The target is a head-tail adaptor protein from Alphaproteobacteria, or possibly one domain of it, with the sequence: MSGIAIGEMRERVTLQSPSRTPDGAGGAEVTWTSGATVWAKVEDRGGSERLAGERLAAGTKLRLTIRYRSGITTEMRVLWNARVLNIRAVGNPDGRKRFLVLDCEEET

The starting design is a 65-residue minibinder with the sequence: PSYAEVERLYEEIYDKYKNVVLDDDILIKAAKEIGDVYKKTGNKELAIERFDRFSLEEYLPEYLQ

Backbone model:
Amino acid sequence: MSGIAIGEMRERVTLQSPSRTPDGAGGAEVTWTSGATVWAKVEDRGGSERLAGERLAAGTKLRLTIRYRSGITTEMRVLWNARVLNIRAVGNPDGRKRFLVLDCEEET
Amino acid sequence: PSYAEVERLYEEIYDKYKNVVLDDDILIKAAKEIGDVYKKTGNKELAIERFDRFSLEEYLPEYLQ
């Protein structure tokens, strides 16, 4: 049975949402509001680092698994150990509202 | 019961479930066991922390909110 056990979620992460405030010059200032802090499994996609001789693969790719929650979008990011992880994809592999998989790329 | 004994009771529950793949019945059983420790010990803050540690925030009973 594929899935995750509670004891695999050993890292503490904080979910953040963007807030956009117009800057009066046709653009917007983005600030980040911290939401829930939850337990996660953090997996390094390190194989891509060994194959990434190309300039476009500069960011570290991480897969996070957390307990299911609604409202997570690819506009959000994750703070983990003072590292900023941009959410690129959100998956619910079993479709049963038990856990989510977040494909993230570290901001450099 | 002493603070250390309460901590041991919660750790026994965590050890019981930590390697079990998540399922709805496992979540319900773990939440019930954590609640039962709270009912014996009365430490609200610790019980809330243990619901969080098990990723059971959605099962937090109303009397702990």
């Amino acid at each position: 049975m594929s899935g995750i056990a509670i004891g695999e979620m050993r890292e503490r992460v904080t979910l953040q949402s963007p807030s956009r405030t117009p800057d009066g010059a046709g653009g917007a200032e983005v600030t980040w509001t911290s939401g829930a802090t939850v337990w996660a499994k953090v997996e390094d996609r390190g194989g891509s680092e060994r194959l990434a001789g190309e300039r476009l693969a500069a960011g570290t790719k991480l897969r996070l698994t957390i307990r299911y929650r609604s409202g997570i979008t690819t506009e959000m990011r994750v703070l983990w150990n003072a590292r900023v992880l941009n959410i690129r994809a959100v998956g619910n592999p079993d479709g049963r509202k038990r856990f989510l998989v977040l494909d993230c790329e570290e901001e450099t | 019961p002493s603070y250390a004994e309460v901590e041991r009771l919660y750790e026994e529950i965590y050890d019981k479930y930590k390697n079990v793949v998540l399922d709805d019945d496992i979540l319900i059983k773990a939440a019930k066991e954590i609640g039962d420790v709270y009912k014996k010990t009365g430490n609200k803050e610790l019980a809330i922390e243990r619901f969080d540690r098990f990723s059971l925030e959605e099962y937090l009973p109303e009397y702990l909110q």

The site on the target combines an N-terminal stretch, G3 to M9, with the aromatic W39 and F99 and several arginines, including R12, R67, R69 and R98. It thus offers backbone for hydrogen bonding, nonpolar surface and positive charge. All structures and binding effects described here are computed, and none is measured. Each trial makes substitutions in the best binder so far, called the parent, and these are carried forward only if they improve on it.

The first trial makes E33->D in helix 2, where the glutamate has no steady contact with the target. Against the parent, it is predicted to leave binding about the same. The aspartate makes no lasting contact either, so the shorter side chain probably matters little.

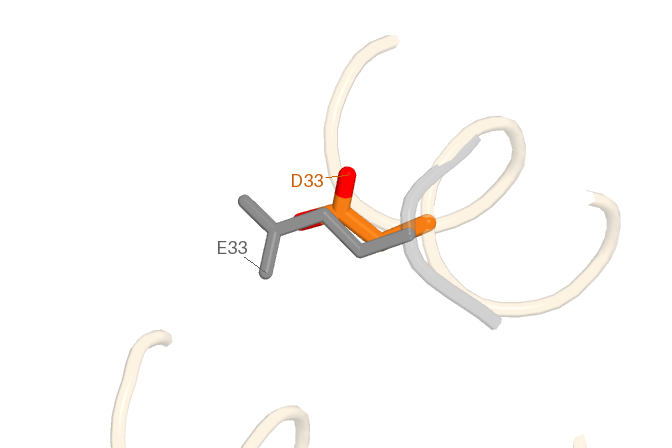
E33->D, with the old side chain in gray and the new in orange; target residues, otherwise blue, are too distant to be drawn. The close-ups each come from a single predicted structure, whose polar contacts are dashed; the text goes by what most predictions agree on, which may be fewer bonds.

R53->M replaces a helix 3 arginine that rests against target W39. Introducing it brings a decline in predicted binding. The methionine only grazes target I6 and W39, which suggests that it covers the indole ring less well than the long arginine with its flat, charged tip.

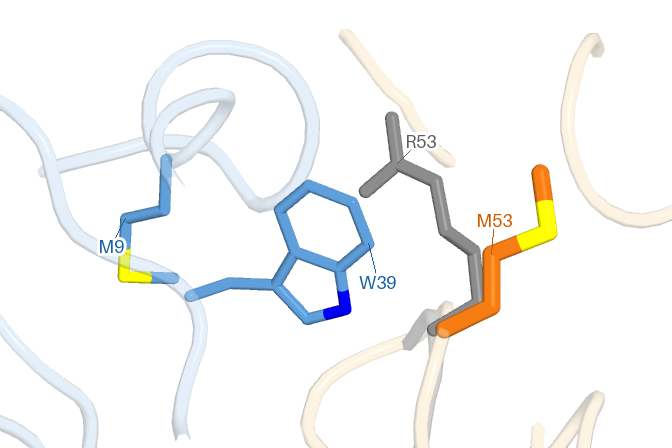
R53->M beside target M9 and W39.

Y14->L, K18->V and N19->W alter helix 1 and the following loop. Binder K18 shares a backbone hydrogen bond with target G7, while Y14 brushes target I6 and G7, and N19 brushes target A5. With these substitutions, the modelled hold on the target loosens. The variant cannot be placed reliably, so no contact explains the loss.

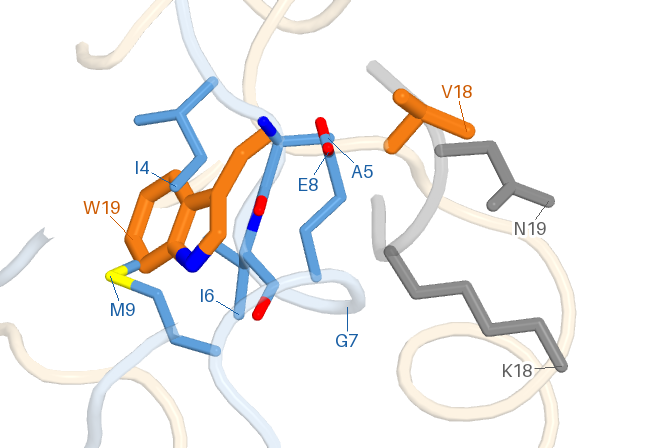
K18->V and N19->W, laid onto the parent's pose beside target I4 to M9.

V21->D, L22->D and D23->W rewrite much of the same loop. Binder V21 lies against target G3, L22 bonds to the backbone of target I4 and packs with I4 and I6, and binder D23 forms a salt bridge with target R98. Swapped into the parent, the set does little to alter predicted binding. D21 still meets target G3, D22 disengages, and W23 settles against target I6, R67 and F99. Binder E57 and E58 pair with target R69, as E58 leaves target R67. The new contacts may offset those lost.

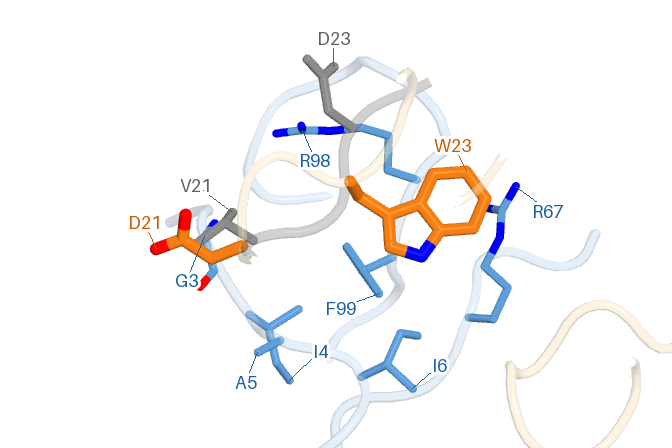
D23->W and V21->D with target G3 to I6, R67, R98 and F99.

The next trial combines K18->T, L27->Y and F54->Y. In the parent, K18 bonds to the backbone of target G7, L27 in helix 2 lightly touches target R67, and F54 in helix 3 leans on target I6. In the prediction, the combination seems to hurt badly, and no dependable bound arrangement emerges. The larger tyrosines may crowd the interface, but the three effects cannot be separated.

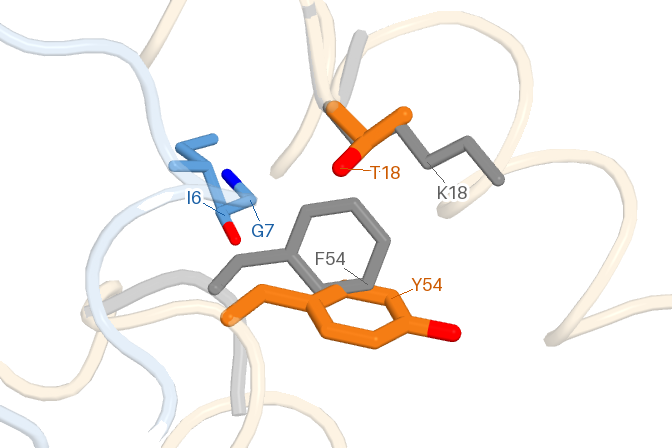
K18->T and F54->Y near target I6 and G7.

D52->Y replaces the helix 3 aspartate that forms a salt bridge with target R12. It is computed to reduce affinity greatly, and the binder's position becomes uncertain. A bulky, neutral ring cannot reproduce the charge pair, which probably helps to anchor this helix.

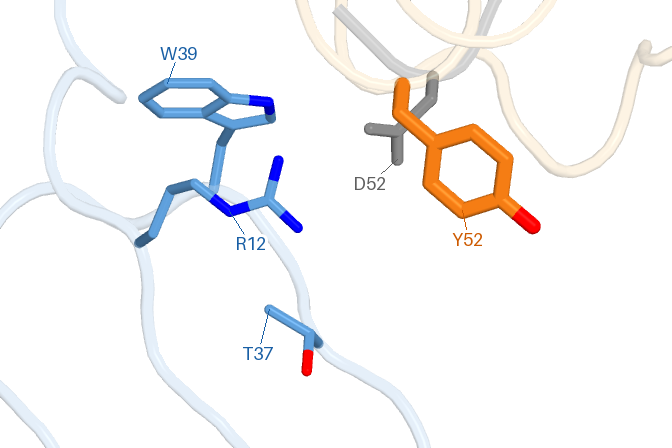
D52->Y with target R12, T37 and W39.

V20->S changes a loop valine in glancing contact with target I4, A5 and I6. Against the parent, it is predicted to give a better binder, and it is carried forward. Binder S20 and K18 now both make backbone hydrogen bonds with target I6, and binder D24 gains a salt bridge with target R67. Since the serine bonds through its main chain, the benefit may come from letting the loop lie more favorably along the target.

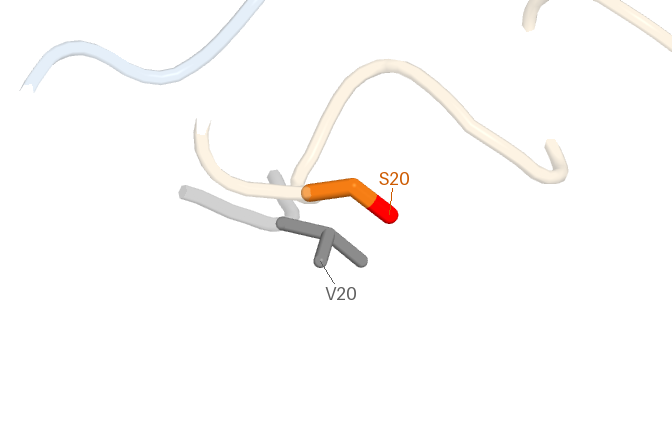
V20->S, with no target residue near enough to be drawn.

S55->M lengthens a residue just after helix 3 that sits against target R67. Introducing it produces no clear shift in predicted binding. The methionine reaches target M9, W39 and R67, its backbone bonds to that arginine, and binder D52 gains a backbone hydrogen bond to target W39. The contacts do not explain why this richer interface brings no benefit.

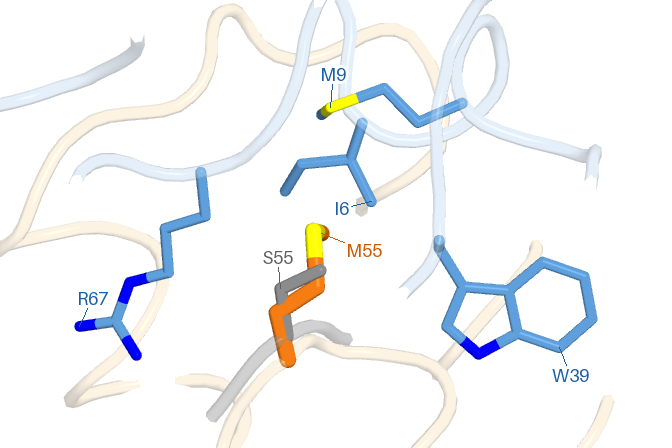
S55->M among target I6, M9, W39 and R67.

R53->L, S55->A and E57->R replace residues that respectively pack against target W39, touch target R67 and pair with target R69. With them, the binder's predicted grip weakens. L53 and A55 retain the packing and binder L22 reaches target R98, but R57 finds no steady partner. Reversing a charge near target R69 is a plausible cause, though it is not isolated.

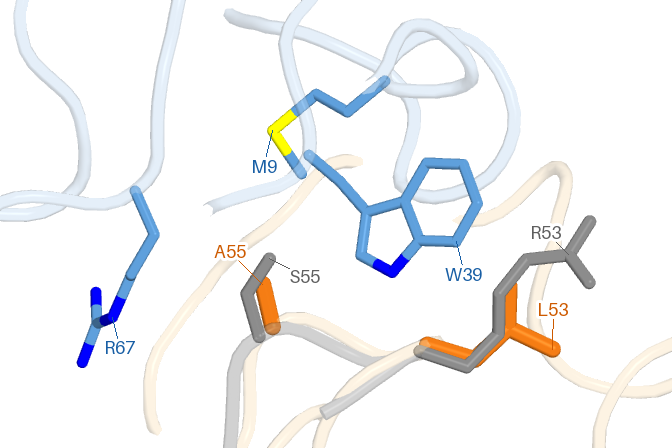
S55->A and R53->L with target M9, W39 and R67.

N19->D puts a charge on a loop residue that only skims target A5. Placed in the parent, it leaves computed binding essentially unaltered. The aspartate keeps the same faint contact and apparently has no positive partner to exploit.

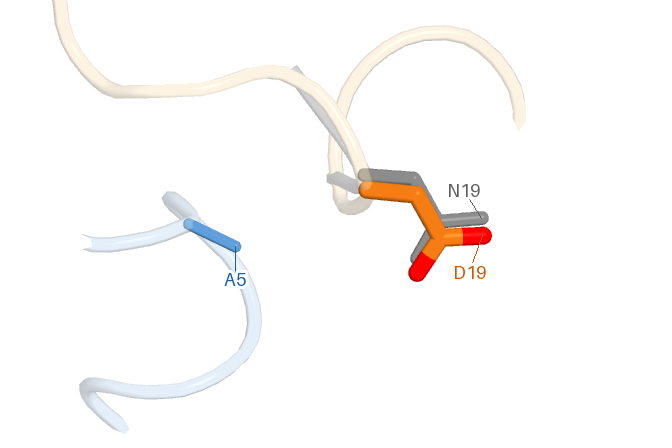
N19->D beside target A5.

D23->H replaces a loop aspartate that, in this parent, forms salt bridges with target R96 and R98. The substitution seems to harm predicted binding severely. Histidine still packs against target R98 and hydrogen bonds to it, but the charge pairing is gone, and binder D24 and L27 lose their contacts with target R67. Negative charge probably secures this region. The tryptophan tolerated here earlier came with new packing and two neighboring aspartates, which may have compensated.

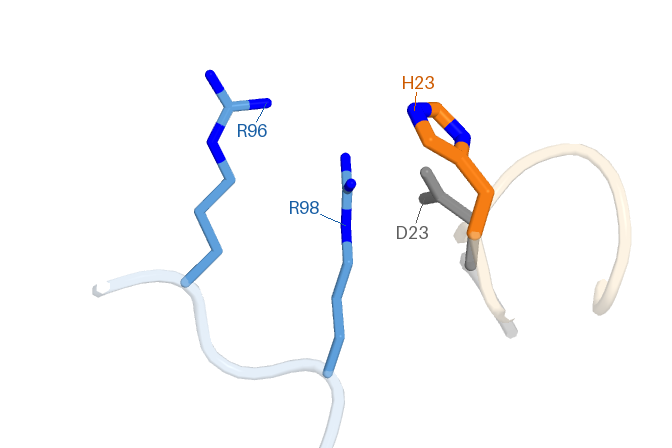
D23->H with target R96 and R98.

E11->D shortens a helix 1 glutamate that has no persistent target contact. The variant is modelled as roughly neutral for affinity, presumably because the aspartate also stays out of the interface.

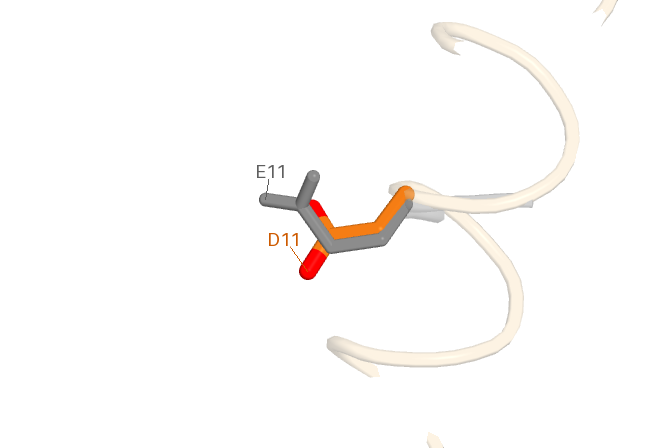
E11->D, with no target residue within drawing distance.

R53->M is now tried in the parent carrying S20, where the arginine still lies on target W39. It is predicted to leave a poorer binder. The methionine scarcely reaches that ring, and binder K18 loses its bond with target I6, although binder L22 gains a backbone hydrogen bond to target R98. Poor coverage of the tryptophan is again the likely reason.

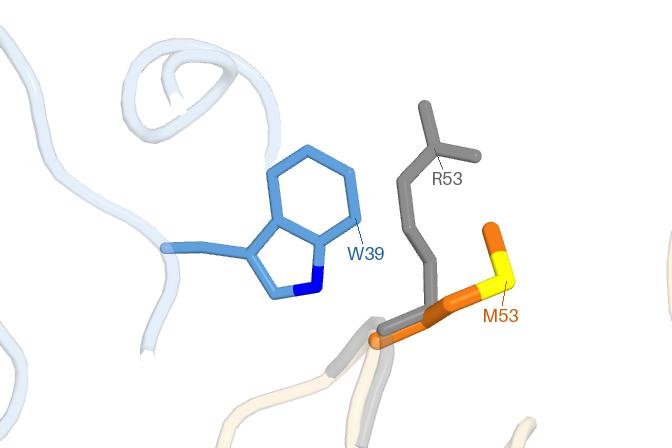
R53->M beside target W39.

S20->I replaces the loop serine whose backbone bonds with target I6. Introducing it gives a drop in predicted binding. Like the original valine, isoleucine only brushes target I4, A5 and I6, and the links from binder K18 to target I6 and from binder D24 to target R67 disappear. Both side chains are nonpolar and branched at the beta carbon, which may suit this loop poorly.

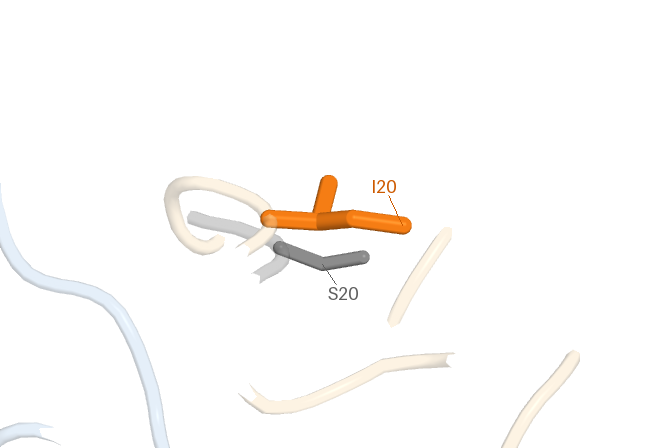
S20->I, with no target residue close enough to appear.

V6->I, R53->L and S55->G are tested together. Binder V6, in helix 1, has no steady target contact, while R53 and S55 rest on target W39 and R67 respectively. With these substitutions, the modelled hold is about unchanged. I6 of the binder remains unengaged, L53 keeps the packing, and G55 hardly meets target R67. Binder E58 moves from target R67 to R69, and binder L22 reaches target R98, while binder K18 and D24 release target I6 and R67 respectively. Gains and losses may cancel.

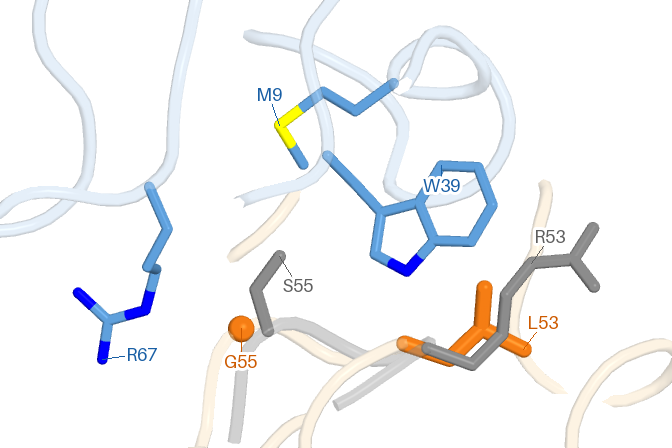
R53->L and S55->G with target M9, W39 and R67.

Another trial combines N19->D, R50->K and S55->G. Binder N19 skims target A5, R50 in helix 3 has no stable partner on the target, and S55 lies against target R67. Swapped into the parent, the set boosts predicted binding, and all three are carried forward. D19 and K50 engage no more than their predecessors, and G55 largely withdraws from target R67. Binder E58 again switches to target R69, and binder K18 and D24 again release target I6 and R67. Glycine may free the loop to turn its acids toward target R69, a benefit that R53->L could have masked in the preceding trial. N19->D alone was neutral, but no variant isolates either of the others.

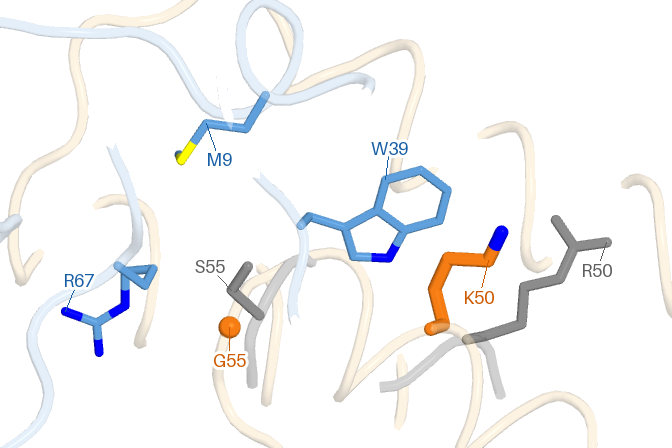
S55->G and R50->K with target M9, W39 and R67.

V6->I, E11->D and R53->L are applied to this new parent. Binder V6 and E11 make no steady target contact, whereas R53 now hydrogen bonds to the backbone of target I6 and M9 as well as lying on target W39. The combination seems to hurt predicted binding. The helix 1 positions remain unengaged, and binder E58 adds packing against target R69. Leucine preserves contact with the tryptophan, but its side chain cannot donate hydrogen bonds, a likely though unisolated cause of the decline.

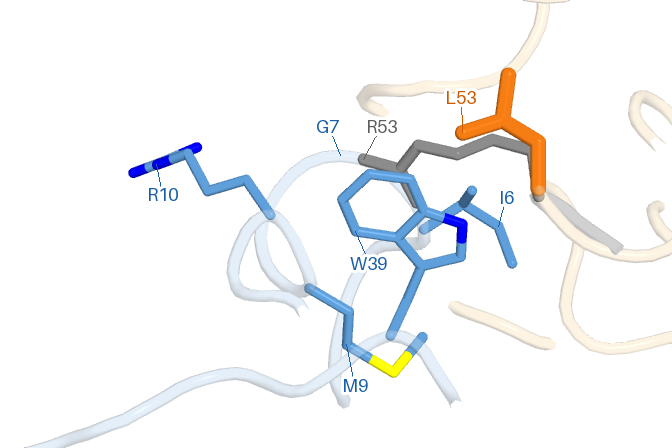
R53->L with target I6, G7, M9, R10 and W39.

The best design overall carries N19->D, V20->S, R50->K and S55->G. It is predicted to bind far better than the starting design, with a confidently modelled interface, and its sequence is: PSYAEVERLYEEIYDKYKDSVLDDDILIKAAKEIGDVYKKTGNKELAIEKFDRFGLEEYLPEYLQ

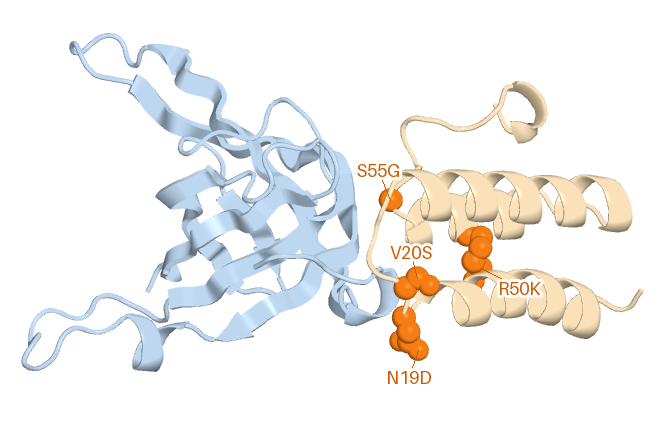
The final complex, with the target in pale blue, the binder in pale orange and the side chains that differ from the start as orange spheres.

Against this target, the predictions favor a binder that follows the N-terminal backbone and meets the surrounding arginines with acids. Binder K18 and L22 bond to the backbone of target G7 and I4 respectively, the nonpolar L22 and F54 cover target I6, and binder L27 lies against target R67. Binder D23 and D24 pair with target R98, D52 with target R12, and E57 and E58 with target R69. Arginine is preferred at binder position 53, where it both covers target W39 and donates hydrogen bonds. A small serine suits position 20, and glycine is favored at 55, at least alongside D19 and K50.

The predictions argue most strongly against removing the acid at binder position 52, or at 23 without compensation. They also disfavor valine or isoleucine at 20 and methionine at 53 and, less certainly, leucine at 53, a positive charge at 57 and the grouped substitutions involving K18. Conservative changes away from the interface offer little, and extra contacts alone do not ensure better predicted binding.